Substitutions in a minibinder against Bis(5'-nucleosyl)-tetraphosphatase [asymmetrical] from Bacillota

Target sequence: MRIFAICTLFCEVNMREKSCGTVTFTTAYGGIKYLLTQTDYGVYGFAKGHVEDGESERQTAIRETWEETSVKPKIVNGFRKTIEYTLKNGNEKTVVFFLGDFGTQQPCHNDGFENMTYKIVPYEEALELLTFDNTKRILKSAHAFLTKKYENN
Starting binder sequence: QRRRSSSDDDLERMYYLLQLYRAMQSGGGSEAALQALRQFLAQQRADDDDDGSDSRDSEEDSEAQIRQIRKIFDKNSDKIERRMARMLSQ

Folding the sequences together gives this model.
Amino acid sequence: MRIFAICTLFCEVNMREKSCGTVTFTTAYGGIKYLLTQTDYGVYGFAKGHVEDGESERQTAIRETWEETSVKPKIVNGFRKTIEYTLKNGNEKTVVFFLGDFGTQQPCHNDGFENMTYKIVPYEEALELLTFDNTKRILKSAHAFLTKKYENN
Amino acid sequence: QRRRSSSDDDLERMYYLLQLYRAMQSGGGSEAALQALRQFLAQQRADDDDDGSDSRDSEEDSEAQIRQIRKIFDKNSDKIERRMARMLSQ
């Protein structure tokens, strides 16, 4: 009885959290520009969210970017980067980022994100605006990848 | 019923950082609070972090990040607390 209850509680505490999103970009206006989200408390980042049952990582990234920005990104093959950290409750968090082209789509909030705002900015401004260093490092990797991609096309 | 969003995750991290920042400002244990703040920010590293960031001093990057986050707190600390209180009451 008590061992049963302890095992049940222990399993609940060991949950693994996983989110997926995109470094969302466009080349439609000359050069490479990035779509940043900003929360109403001042945090700049990229759209991302939790994996739902039955979703692939790419499906999650596309769905969450759409839900937060009304942009449906076209995933660019060959880029997958992760951020890992420990949450205050002891659970591990992983965020997987893909690279997604949004063309000329216009970002707009959807239900549940009415207080989010958006910026479409070049690399140097995006790097300065992003709040967390690990997100800045993802942007650096994405920009290097895109620069090489368009240089070799 | 509400699905957790990326803003909820960011909010939790900002709330924790705000508590550490306030401990720094209150005196008493301010060095310990600064250490904890630096350690938490260091734990936010990406898997592939050694190629792009080795060209800069890591202490200098931490100072810049702390300055940026402090600016957010100066303007938004009340909002961070209100949003966190709402999230916990759900």

Every structure and every outcome below is a computed prediction of interface quality, and none has been tested by experiment.

1. Problem: Q68 sits in helix 4 of the binder. What does Q68H do to the starting design? Solution: It is expected to make little difference, so the starting design remains the running best. Q68 uses its side chain to hydrogen-bond to the backbone of target E128, L129 and L130. H68 keeps only the bond to L130, but it also rests against target T131. One polar side chain replaces another, and the gain probably offsets the loss.

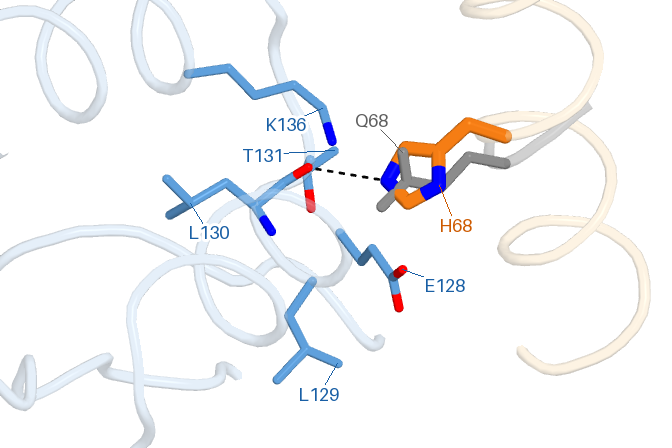
Q68H beside target residues E128, L129, L130, T131 and K136, with the old side chain in gray, the new one in orange and the target in blue. Each close-up shows one of several predicted models, with close polar atoms joined by dashes; the description keeps to bonds found in a majority of the models.

2. Problem: M14 lies in helix 1. How does the starting design respond to M14Y, which puts an aromatic ring there? Solution: The substitution is expected to hurt, and the running best is unchanged. M14 nestles against target V43 and F132, both greasy. With Y14 the model no longer places the binder reliably, so its new contacts can't be read. A likely reason is that the bulky, rigid ring doesn't fit where a slim, flexible side chain did.

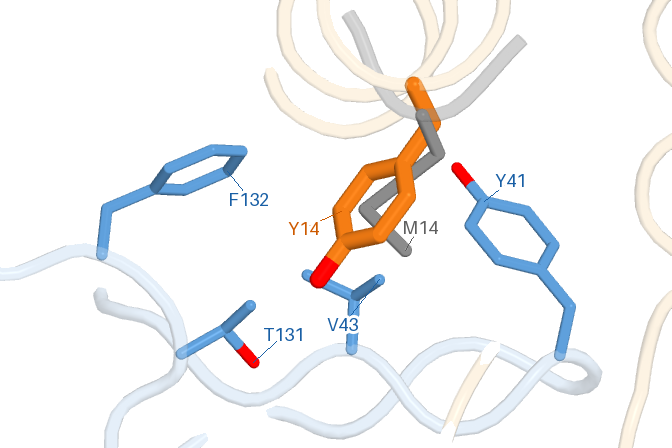
M14Y beside target residues Y41, V43, T131 and F132.

3. Problem: D10L/Q65R changes helix 1 and helix 4 together. D10 loses its negative charge, while Q65 gains a positive one. Is the pair an improvement? Solution: No, it is expected to hurt badly, and the starting design carries on. D10 touches target V43 and forms a salt bridge with target K48, while Q65 lies against target D133. The variant's placement is too uncertain to show what replaces these contacts. Leucine can't pair with K48, which may be part of the cost, but the two substitutions can't be separated.

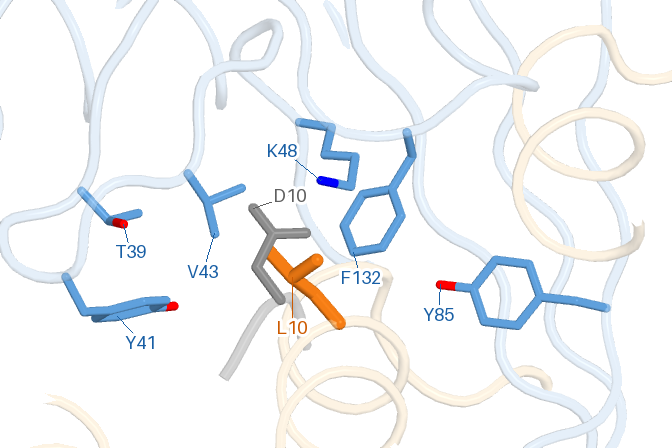
D10L, with the variant laid onto the earlier design's pose, near target residues T39, Y41, V43, K48, Y85 and F132.

4. Problem: D9W/M14I acts twice on helix 1, trading an acid for a large aromatic and a methionine for a branched isoleucine. What follows? Solution: The design is expected to fare far worse, so neither substitution is kept. D9 only grazes target Y85 and K93, whereas M14 packs against V43 and F132. Again the model offers no dependable position for the new side chains. Isoleucine is stiffer than methionine and may fill the same space poorly, though D9W could be just as responsible.

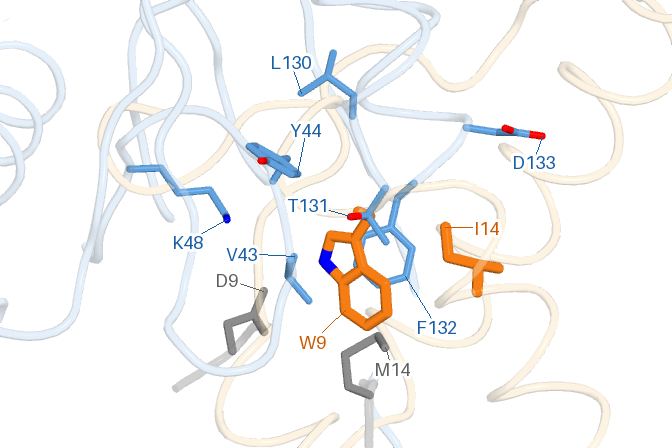
D9W and M14I, with the variant laid onto the earlier design's pose, near target residues V43, Y44, K48, L130, T131, F132 and D133.

5. Problem: A46 sits in the loop after helix 2. A46S adds a single hydroxyl group. Does so small a step matter? Solution: It is expected to help greatly, and the A46S design becomes the running best. A46 has only slight contact with target T82 and R137, and S46 makes no steady contact of its own. The differences appear elsewhere: D9 now hydrogen-bonds to target S19 and Q65 reaches F132, while S6 and Q68 each lose a bond to the target's backbone. Serine may simply suit an exposed loop better than alanine, but the contacts don't explain so large a gain.

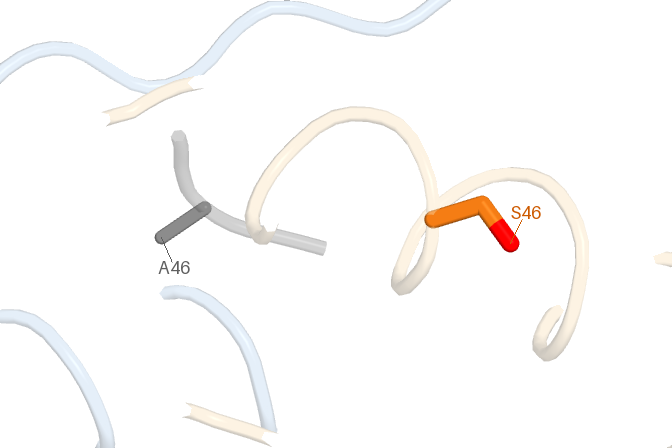
A46S, with the old binder laid onto the new pose and no target residue close enough to be drawn.

6. Problem: R4L/S7R removes a positive charge from the loop before helix 1 and adds one within the helix. Is that a good exchange? Solution: The combination is expected to hurt badly, and the A46S design stays in front. R4 packs against target H50, and L4 keeps only a backbone hydrogen bond to it. S7 bonds through its backbone to target Y41. R7 keeps that bond and gains a salt bridge with target E68 and a hydrogen bond to T37, but it also sits close to target K48. Repulsion between those two positive charges may outweigh the gains, although R4L could share the blame.

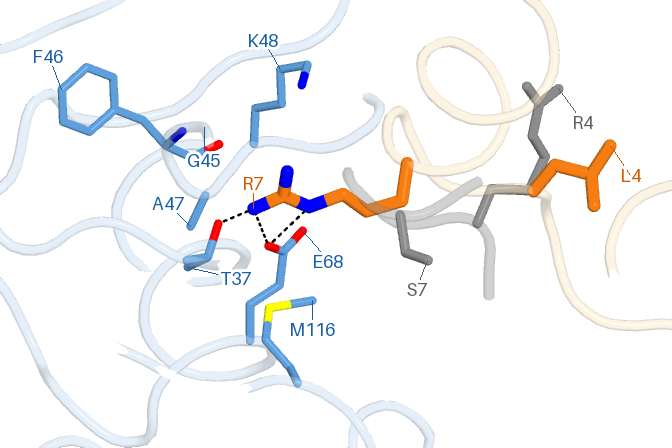
S7R and R4L near target residues T37, G45, F46, A47, K48, E68 and M116.

7. Problem: D48 is a loop residue near the end of the 44–48 stretch. What happens when D48L swaps its charge for a greasy side chain? Solution: This design is expected to be worse, and the running best holds. The aspartate lightly touches target R137, and the leucine lightly touches target S141 instead. The likely loss is a negative charge near a positive one, with no real greasy contact in return.

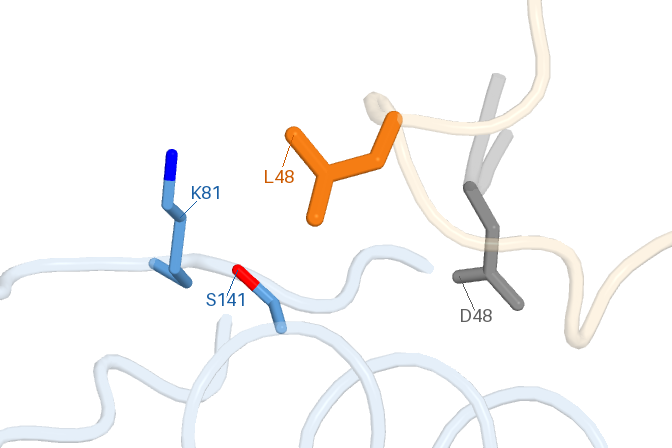
D48L, with the old binder laid onto the new pose, near target residues K81 and S141.

8. Problem: F40 is in helix 2. Can this aromatic residue give way to a charged one, as in F40R? Solution: It is expected to hurt badly, so phenylalanine stays. F40 makes only faint contact with target T86, and the model can't settle R40 into a trustworthy position. So little contact can't explain so large a loss. One possibility is that F40 helps hold the binder's own helices together, a job a charged arginine would do poorly.

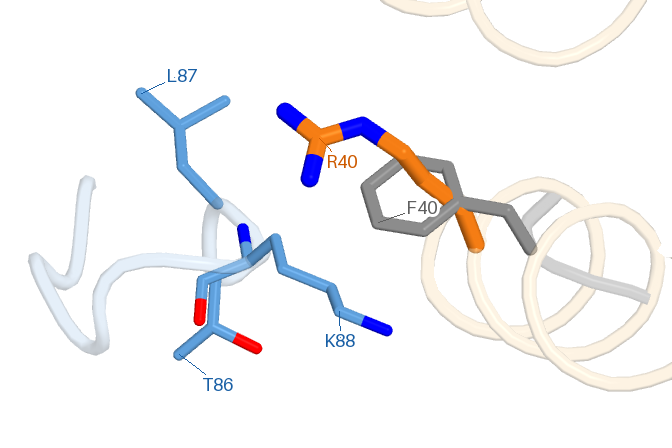
F40R, with the variant laid onto the earlier design's pose, near target residues T86, L87 and K88.

9. Problem: Position 14 comes up again, this time alone in the A46S design. Will the short, branched valine of M14V serve there? Solution: Valine is expected to hurt, and M14 is retained. The methionine packs on target V43 and F132, but V14 leaves both and rests on target Y41. Nearby, Q65 and I69 also lose their contact with F132. Valine is probably too short to fill the space methionine occupies.

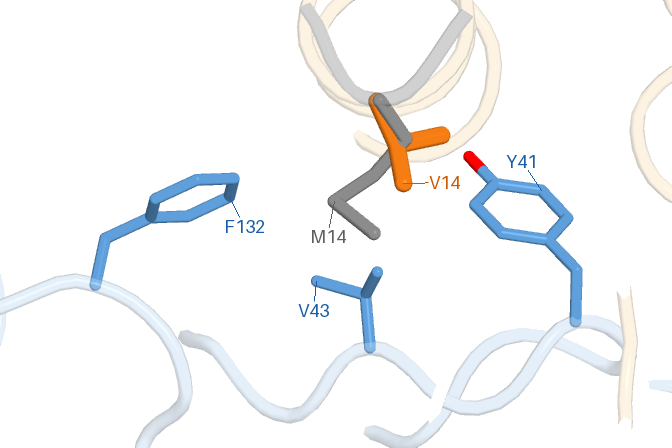
M14V near target residues Y41, V43 and F132.

10. Problem: D8E/D10E lengthens two acids in helix 1 without altering their charge. Is the extra reach useful? Solution: The pair is expected to hurt, and both aspartates remain. Position 8 makes no steady contact before or after. D10 packs on target Y41 and V43 and forms a salt bridge with target K48, whereas E10 keeps only V43. D9 also loses its hydrogen bond to S19. It seems that the right charge isn't enough and that side-chain length matters too, though D8E can't be ruled out as a contributor.

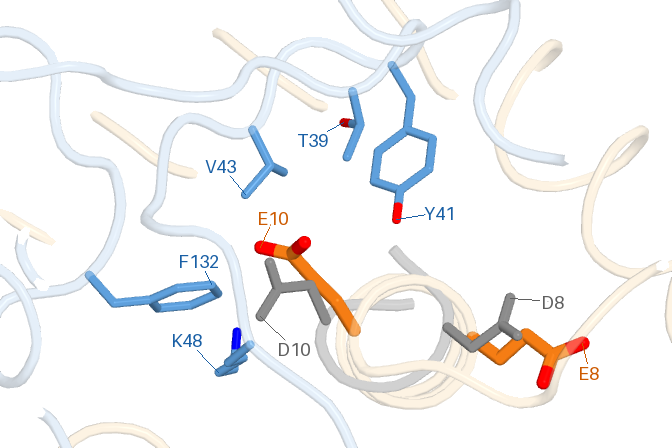
D10E and D8E near target residues T39, Y41, V43, K48 and F132.

11. Problem: R45I/D57W replaces two charged residues, one in the loop after helix 2 and one in helix 3, with greasy ones. Does the added greasy surface pay off? Solution: It is expected to do great harm, and the running best is untouched. Neither original side chain has a steady target contact. I45 now packs on target D133, which W57 just brushes. Greasy side chains gain little from a charged aspartate, which may be why the new touches don't help. D9 also loses its bond to S19, and Q65 its contact with F132. Which substitution does more damage is unknown.

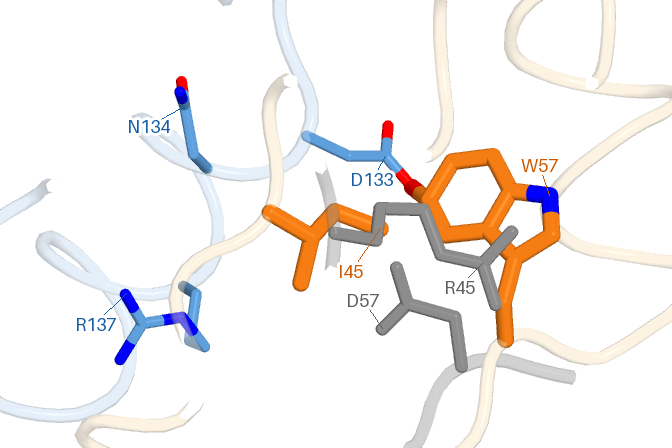
R45I and D57W near target residues D133, N134 and R137.

12. Problem: R4Y/M14L puts an aromatic ring in the first loop and leucine at position 14. How does the pair fare? Solution: It is expected to be far worse, so R4 and M14 both stay. Y4 packs on target H50, as R4 does, and adds a backbone-to-backbone hydrogen bond with it. Position 14 looks less favorable: M14 lies against V43 and F132, while L14 shifts to Y41. L17 and Q65 also let go of F132. Leucine is branched and less flexible than methionine, which may account for part of the loss, but R4Y can't be cleared.

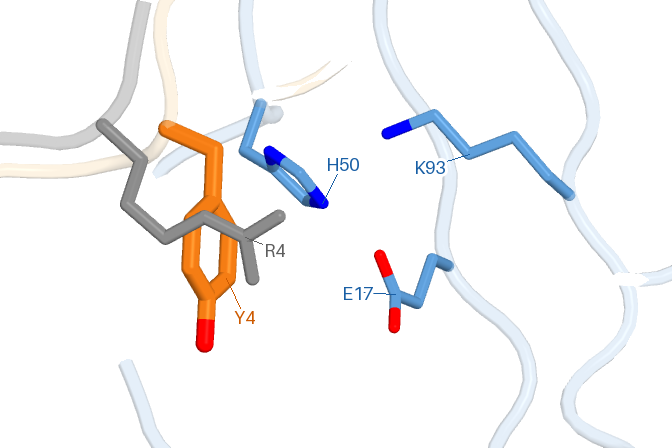
R4Y near target residues E17, H50 and K93.

13. Problem: S6 opens helix 1, and D47 lies in the loop after helix 2. What does S6K/D47L do? Solution: The outcome is expected to be much worse, and the running best carries on. S6 pairs backbone to backbone with target K48 and hydrogen-bonds to target E68. K6 still packs on both residues and gains a bond to target T37, but the hydrogen bonds to K48 and E68 are gone. L47 adds only a faint touch on target T82. A positive lysine beside K48 is a plausible cost, though D47L may contribute.

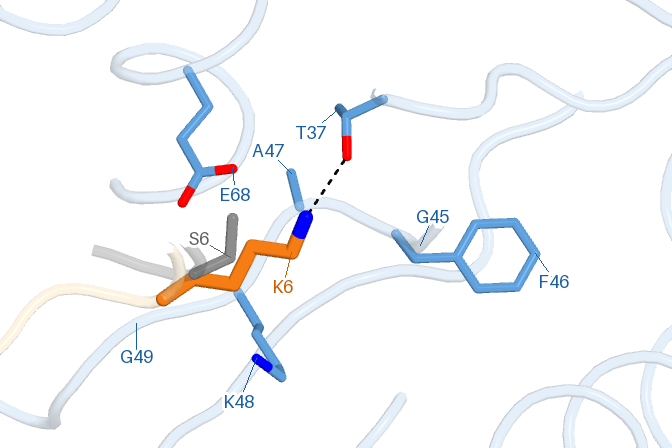
S6K near target residues T37, G45, F46, A47, K48, G49 and E68.

14. Problem: R4T/Q44N shortens two loop side chains, one before helix 1 and one after helix 2. Can the interface manage with less reach? Solution: Apparently not: the design is expected to fall far behind, and neither substitution is adopted. T4 still packs on target H50 and hydrogen-bonds to its backbone. Q44 packs on target Y85, but N44 only skims Y85 and N134. Asparagine is shorter than glutamine, which fits the weaker contact, yet the loss of arginine's charge at position 4 may matter as well.

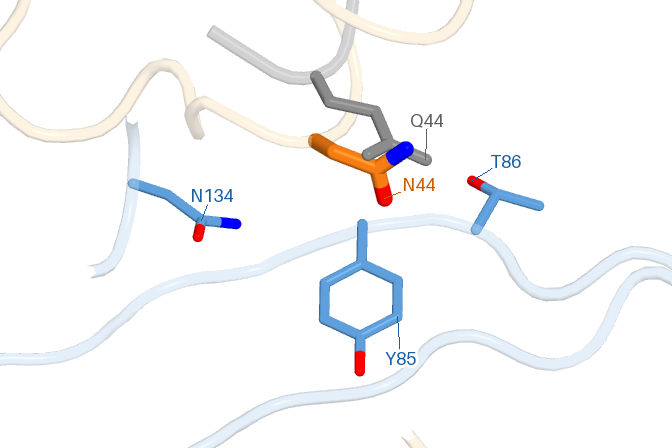
Q44N near target residues Y85, T86 and N134.

15. Problem: E12 in helix 1 sits near an acid of the target, E17. E12K/D48E reverses the charge there and lengthens the acid at loop position 48. Is this a better match? Solution: It is expected to hurt badly, and the A46S design is still the running best. On charge alone, K12 should suit E17 better than E12 does, and E48 keeps the charge of D48, which lightly touches R137. The model can't place either new side chain reliably, so the contacts leave this result unexplained.

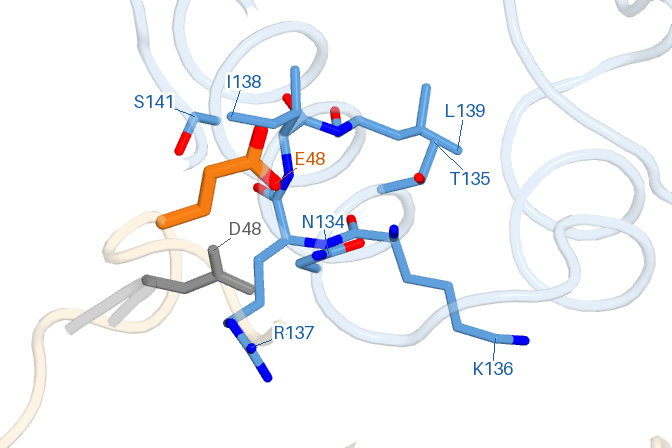
D48E, with the variant laid onto the earlier design's pose, near target residues N134, T135, K136, R137, I138, L139 and S141.

16. Problem: Q65E/Q68R gives helix 4 one negative and one positive charge, both near target D133. What is the net effect? Solution: The pair is expected to help, and it joins A46S in a new running best. E65 keeps Q65's packing on F132 and D133 and its bond to the backbone of D133, although two negative charges now sit close together. Q68 bonds to the backbone of L129 and L130. R68 bonds to that of L130 and T131, packs on T131 and forms a salt bridge with D133, despite lying near the positive K136. That salt bridge is the likeliest source of the gain, but the pair is untested apart.

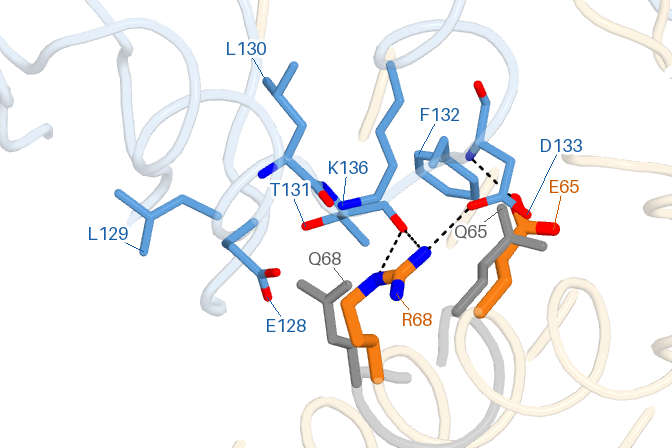
Q68R and Q65E near target residues E128, L129, L130, T131, F132, D133 and K136.

The overall best is therefore the starting design with A46S/Q65E/Q68R, and it is expected to be far better than the start.

Final binder sequence: QRRRSSSDDDLERMYYLLQLYRAMQSGGGSEAALQALRQFLAQQRSDDDDDGSDSRDSEEDSEAEIRRIRKIFDKNSDKIERRMARMLSQ

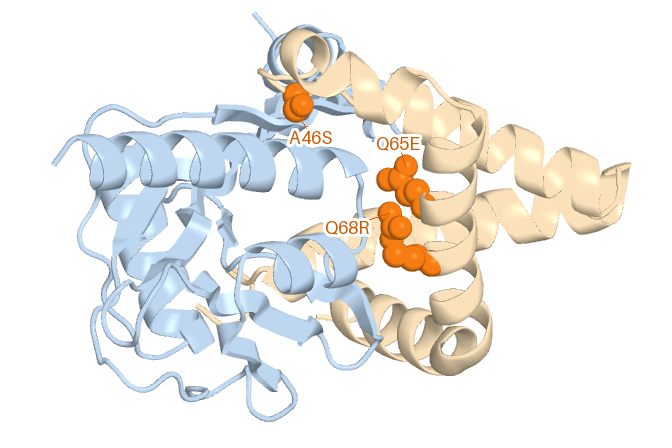
The whole final complex, with the target in pale blue, the binder in pale orange and the side chains that differ from the start as orange spheres.

What does this target want from a binder? The predictions favor a flexible, greasy side chain at position 14, set against target V43 and F132. Tyrosine and valine are each expected to hurt there on their own, and isoleucine and leucine do no better in pairs. Position 10 favors a short acid that can reach target K48, though both of its replacements were tried with a partner.

At the start of helix 1, small S6 and S7 bond to K48, E68 and Y41. Adding positive charge beside K48 looks unwise, with the same caution about partners. R4 is best left alone for now, since leucine, tyrosine and threonine all appear in poor designs, but never by themselves.

In helix 4, position 68 favors a long, positive side chain near D133. Histidine is roughly neutral there, and arginine's benefit comes with Q65E. K79 and R83, both positive, face target D40, while N76 and I80 pack on Y41. These four were never varied, so their value is inferred from contacts alone.

In the loop after helix 2, the predictions favor serine at 46 and an acid at 48, where leucine is expected to hurt. Greasy replacements for exposed charged residues do poorly here, as do charged replacements for F40, judging by the one tried. A final caution is that contacts alone can mislead: the largest gain comes from a serine with no steady contact of its own when it is introduced.